# Mutating a nanobody against the ribonuclease P protein

Target, the ribonuclease P protein component of sulfur-oxidizing symbionts: MIIKPFRRTQRLLTAADYQRVFKKPLRSVDSSFMVLARKNSGGCARLGLAIAKKQLKRAVDRNRVKRVIRESFRQQAELLQGYDFVVLARRDTQQHNNDKLTASLERHWRKLTQPASNQPDKTNTDHQRS

Starting nanobody: EVQLVESGGGLVQPGGSLTLSCAASGFIFDIFLMAWYRQAPGKKRELVAGILLSGNTFYMDSVKGRFTISRDNAKNSVYLQMNSLRAEDTAVYYCATLSAYDGGVGTVTEEDYLWGQGTLVTVSS

Co-folded model of the target and the binder:
């Protein structure tokens, strides 16, 4: 088993780091998370967490959710290269179990890193429903 | 139905100070980013400062050291303390928040933000 560490170079550390992501992000949202992404200058993937006490009041819930996010990111970090991410809690985040949270994150990672992720997906599926 | 109401704008001399306030009302769980934008006459709207629900802040370069953003999460309010004001700070200042609308993935634009009505700041001798 290969252990994939979450190193300091994979963290969004400064106010400027967060500002760059928030200025013009790609966004993916579901009931578990909102995830923002911005291309970086081709370096390793970086992760910032925005899990506030007001959103998840119990420390155990915050720690569980943060751990799930970091583990999912760590397992995918090489595939996520070239992007900075910010993960934000939603109303239902703490109600969902770890499997549901992990599945949500994997969908978000995929959607945000695909070349066509910033295009509306509406077209030929309408013509093929017959 | 989140509403944002700005206040605190006015006329001030160069070197002076103002405090802007923005109160958010309505459904507030997804107000995780509060920001101030400004728009000078004939120019595009630009991000001035922002603050996350977690307390992290960020500023445009030209206002660092002069402006301070702060947040009162109990009141769902954000404040912008503006010191050492200059003529180029003259603008309509808008409070904004990023919508957490459930949908597909896409590039966030200004249309994805909820905006207040704006408050005019005039810096003139």
């Amino acid at each position: 088993m290969i252990i994939k560490p979450f190193r300091r170079t994979q963290r969004l550390l400064t106010a400027a780091d967060y500002q760059r992501v928030f200025k013009k992000p790609l966004r993916s949202v579901d009931s578990s998370f909102m995830v923002l992404a911005r291309k970086n200058s081709g370096g390793c993937a970086r992760l910032g967490l925005a899990i506030a006490k007001k959103q998840l009041k119990r420390a155990v819930d915050r720690n569980r959710v943060k751990r799930v996010i970091r583990e999912s990111f760590r397992q995918q970090a090489e595939l996520l290269q070239g992007y900075d991410f910010v993960v934000l809690a939603r109303r239902d985040t703490q109600q969902h179990n770890n499997d549901k949270l992990t599945a949500s994150l994997e969908r978000h990672w995929r959607k945000l890193t695909q070349p066509a992720s910033n295009q509306p997906d509406k077209t030929n599926t309408d013509h093929q429903r017959s | 139905e989140v509403q944002l109401v700005e206040s605190g704008g006015g006329l001030v001399q160069p070197g002076g100070s103002l405090t802007l306030s923005c109160a958010a009302s309505g459904f507030i769980f997804d107000i995780f980013l509060m920001a101030w934008y400004r728009q000078a006459p004939g120019k595009k709207r630009e991000l001035v400062a922002g603050i996350l629900l977690s307390g992290n802040t960020f500023y445009m370069d030209s206002v660092k050291g002069r402006f301070t953003i702060s947040r009162d999460n109990a009141k769902n309010s954000v404040y912008l303390q503006m010191n050492s004001l200059r003529a180029e700070d003259t603008a309509v200042y808008y409070c904004a928040t990023l919508s957490a609308y459930d949908g597909g993935v896409g590039t966030v634009t200004e249309e994805d933000y909820l905006w207040g009505q704006g408050t005019l700041v005039t810096v003139s001798s």

The nanobody covered a hydrophobic patch on the target (Y18, F22, M34, L36, L88), paired its CDR3 backbone with the strand around target R27, and reached the target's basic K54, R90 and R91. Numbering is sequential along each chain, not by an antibody scheme.

Every structure and outcome here was computed, with nothing measured in a lab. Each mutant was built from and compared with the reference, the best design so far.

## F27→I + L53→R

Binder F27 had no steady contact, while L53 rested against target A52 and Q55. The pair was predicted to be damaging. No reliable pose emerged, but arginine may have been unwelcome near target K54.

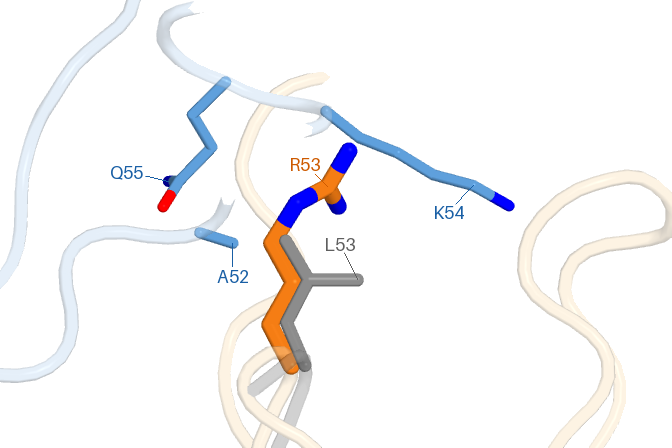
L53→R near target A52, K54 and Q55, with the old side chain gray, the new one orange and target residues blue. In every panel, a dashed line is a polar contact in that particular model; the text follows the consensus of the predictions, so the two can differ.

## L98→D + V108→D

In CDR3, L98 touched target M34 and L36, and V108 lay against target P25 and R27. These mutations were predicted to be damaging, leaving the pose uncertain. Burying charges in place of hydrophobic contacts was probably costly.

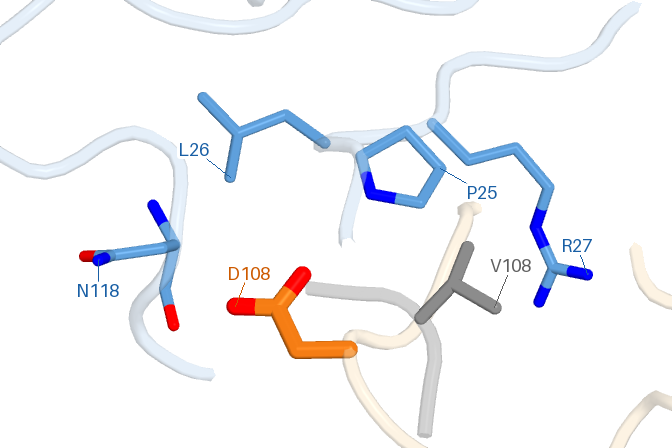
V108→D, laid onto the reference pose, beside target P25, L26 and R27.

## Y101→R + D102→E

Both CDR3 residues grazed target V29, and D102 also brushed target D30. The changes were predicted to be tolerated, without benefit, so the reference stayed. E102 gained a salt bridge to target R90 and a hydrogen bond to the target's S31 backbone. Placing R101 near like-charged target R27, and losing contacts elsewhere, may have offset this.

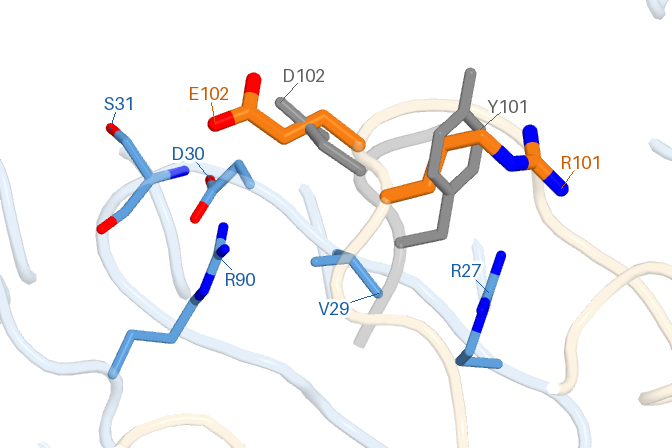
Y101→R + D102→E with target R27, D30, S31 and R90.

## F32→N + G104→R

F32 in CDR1 sat against target M34 and L88, while G104 in CDR3 skimmed target R27 and S28. Predicted to be strongly advantageous, this mutant became the reference. N32 still touched target L88 and hydrogen-bonded to target Q55 and the A50 backbone. Since R104 approached like-charged target R27, those bonds seem the likelier cause, though neither mutation was tested alone.

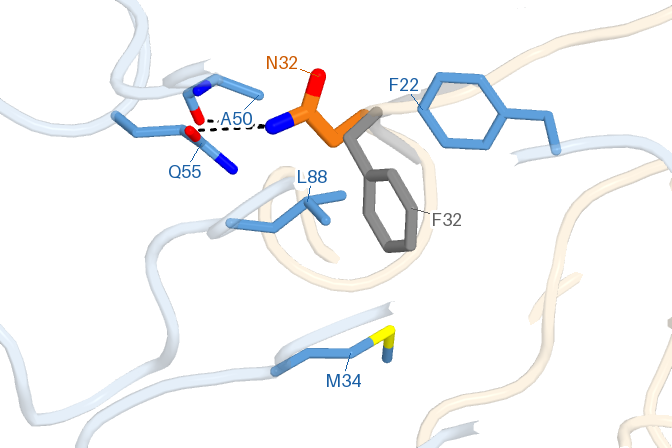
F32→N among target M34, A50, Q55 and L88.

## F29→N + V105→N

CDR1's F29 nestled among target Q55, L56, A89, R90 and R91, and CDR3's V105 met target S28 and K111. The predicted effect was damaging. Of those target partners, N29 kept only R91 and N105 only S28, suggesting that lost packing was responsible.

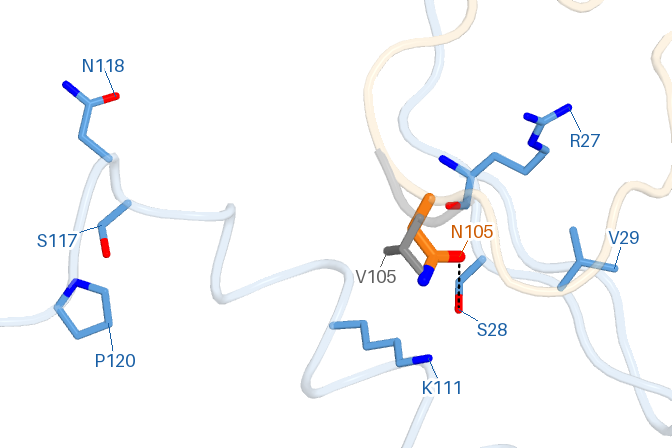
V105→N near target S28 and K111.

## S99→G + G103→T

Within CDR3, the S99 backbone hydrogen-bonded to target R27, and G103 had no steady partner. This combination was predicted to be strongly damaging, with no dependable pose. Removing one glycine and adding another may have altered the loop's shape.

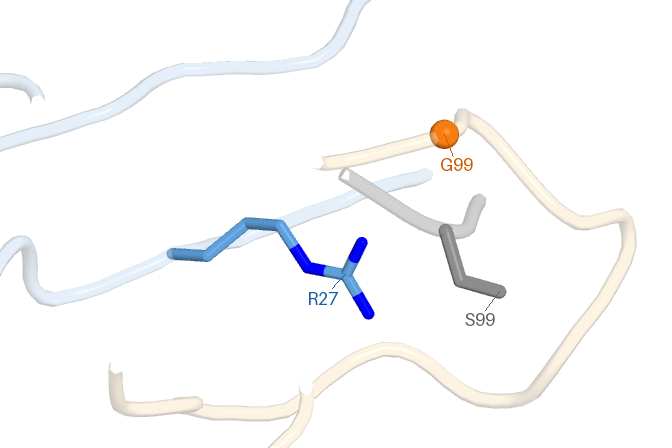
S99→G beside target R27.

## L52→E + V105→Y

L52 in CDR2 leaned on target Y18 and F22, and binder V105 on target S28 and K111. The prediction was severely damaging, and the binder could not be placed reliably. Glutamate plausibly suited the aromatic patch poorly, and tyrosine may have been too bulky.

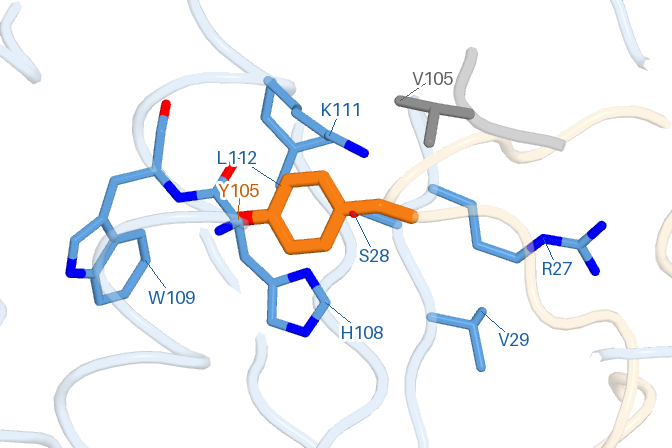
V105→Y, laid onto the reference pose, near target S28, H108 and K111.

## I28→W + V108→P

CDR1's I28 touched target K54 and Q55, while binder V108 shared a backbone hydrogen bond with target P25. The mutations were predicted to be highly damaging. No trustworthy pose resulted, but proline lacks an amide hydrogen and could have broken the backbone pairing, while tryptophan may have crowded its neighbours.

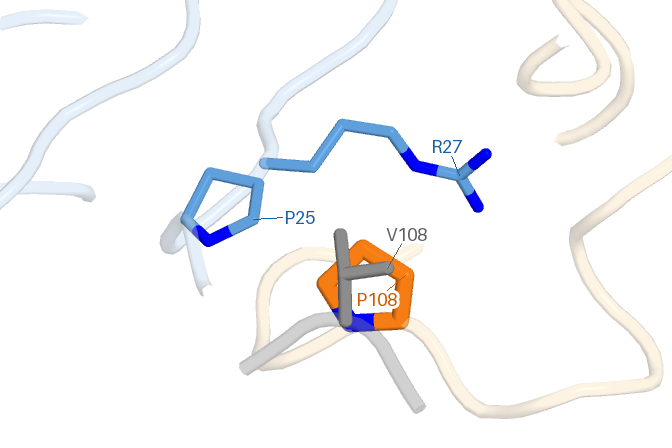
V108→P with target P25 and R27.

## L33→D + L53→H

Binder L33 contacted target F22, and binder L53 contacted target A52 and Q55. Replacing both was predicted to be strongly damaging and left the pose unresolved. Both sites probably preferred leucine's nonpolar surface.

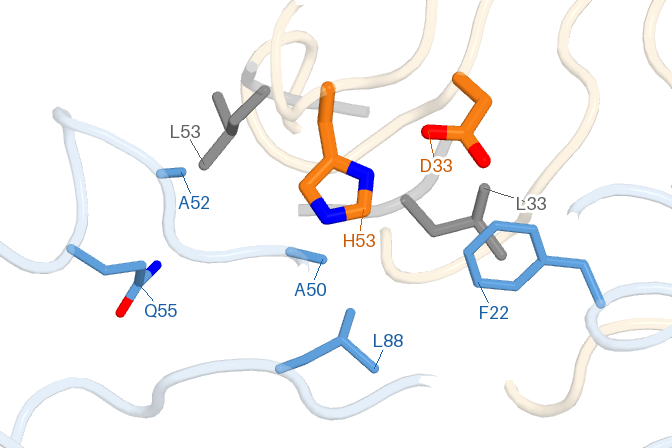
L33→D + L53→H near target F22, A52 and Q55.

## S99→Q + D102→E

Binder S99 held target R27 through its backbone, and D102 lightly touched target V29. The pair was predicted to be tolerated but neutral, and was not kept. Q99 preserved the backbone bond and E102 reached target D30 and S31, gains perhaps cancelled by contacts lost from binder F29 and N32.

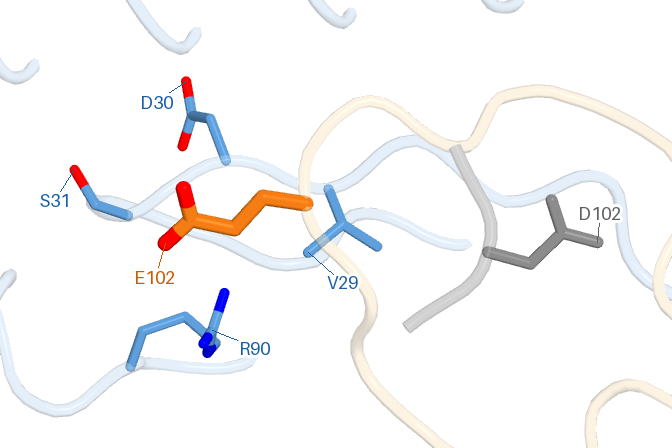
D102→E near target D30 and S31, with the reference laid onto the mutant's pose.

## F29→D + S54→D

Binder F29 lay between target Q55, L56 and A89 to R91, while CDR2's S54 just reached target A52. Together the aspartates were predicted to be damaging. The pose shifted, with D54 against target A52 and D29 salt-bridged to target R91, its sole remaining partner. A charge pair apparently could not replace the ring's broad packing.

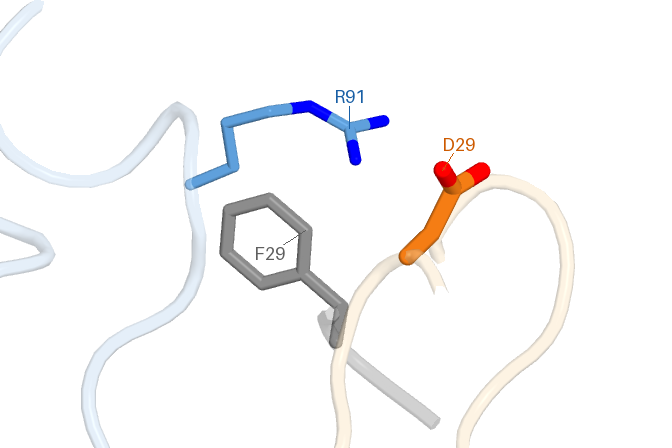
F29→D beside target R91, with the reference laid onto the mutant's pose.

## Y59→W + L98→N

CDR2's Y59 grazed target Q19, and binder L98 pressed against target R27, M34 and L36. The effect was predicted to be severely damaging, with no credible pose. As with aspartate earlier, a polar residue at 98 may have spoiled hydrophobic packing, although the tryptophan could also have contributed.

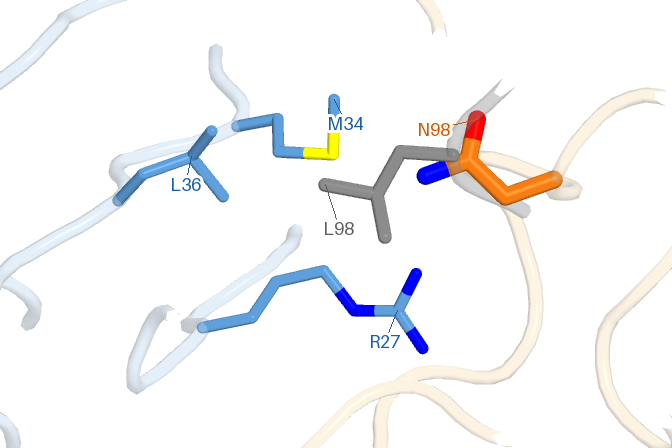
L98→N with target R27, M34 and L36.

## N56→R + S99→K

N56 in CDR2 lacked a steady contact, while the binder's S99 backbone bonded to target R27. These mutations were predicted to be advantageous and joined the reference. R56 lay against target Y18, hydrogen-bonding to it and to the target's L13 backbone. K99 retained the backbone bond, and binder D102 gained contact with target S31. Arginine's reach may explain the gain, but its effect was not isolated.

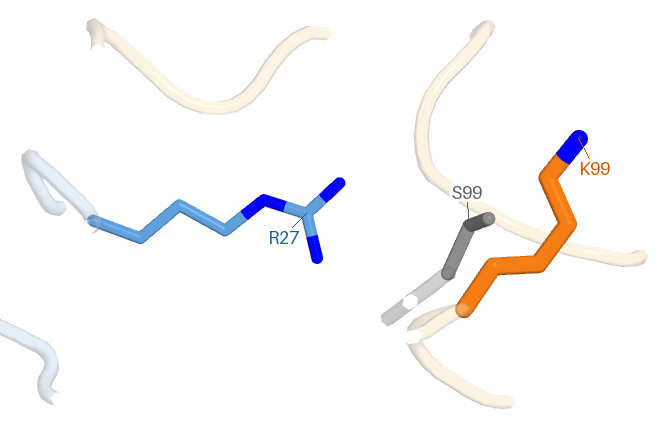
S99→K beside target R27.

## A100→P + D102→E

Binder A100 touched target R90, while D102 now met target D30 and S31 and formed salt bridges with target R90 and R91. Changing them was predicted to be damaging. P100 made only glancing contacts, and E102 lost both bridges. Because E102 had been tolerated twice, the proline or the changed surroundings of D102 probably mattered.

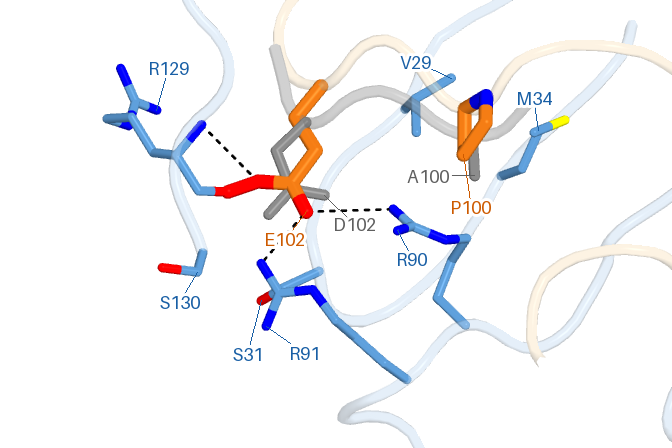
A100→P + D102→E near target S31, M34, R90 and R91.

## S54→T + E111→D

Binder S54 scarcely touched target A52, and CDR3's E111 had no steady partner. The pair was predicted to be advantageous and was carried forward. T54 settled against target A50 and A52, plausibly helped by its extra methyl group. D111 also lacked a steady partner, so contacts do not explain any part it played.

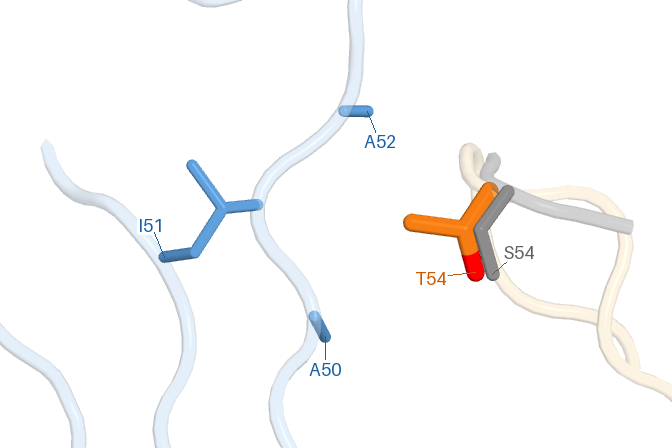
S54→T with target A50, I51 and A52.

## The resulting design

The best design carried F32→N + S54→T + N56→R + S99→K + G104→R + E111→D, together predicted to be strongly advantageous over the start.

Final nanobody: EVQLVESGGGLVQPGGSLTLSCAASGFIFDINLMAWYRQAPGKKRELVAGILLTGRTFYMDSVKGRFTISRDNAKNSVYLQMNSLRAEDTAVYYCATLKAYDGRVGTVTEDDYLWGQGTLVTVSS

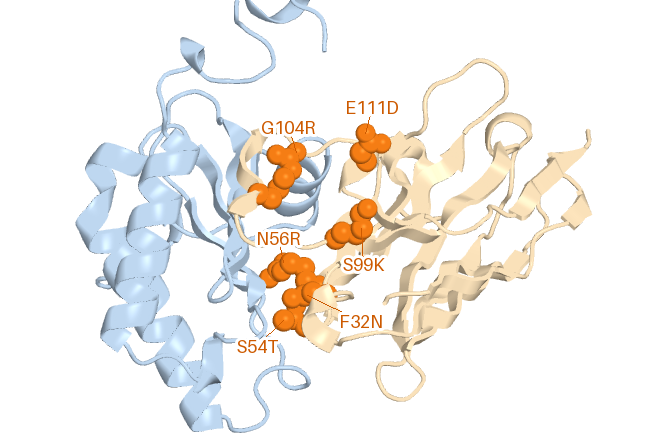
The final complex, with the target pale blue, the binder pale orange and mutated side chains as orange spheres.

## What this target wants

The predictions favored hydrophobic packing: binder L33, L52 and F58 around target F22, L98 on target M34 and L36, L53 on target A52, and aromatic F29 between target Q55 and R91. They also favored CDR3 backbone pairing along target P25 to V29, with binder G103, V105 and V108 retained, and acidic D102 and D112 facing target arginines.

Around that core, they favored a small hydrogen-bonding side chain at binder position 32, threonine at 54 and arginine at 56, though each arrived with a second mutation. Binder position 99, bonding through its backbone, accepted long polar residues.

The paired mutations suggested avoiding charged or polar replacements for the binder's F29 and interface leucines, extra bulk at 28 or 105, and new prolines or relocated glycines in CDR3.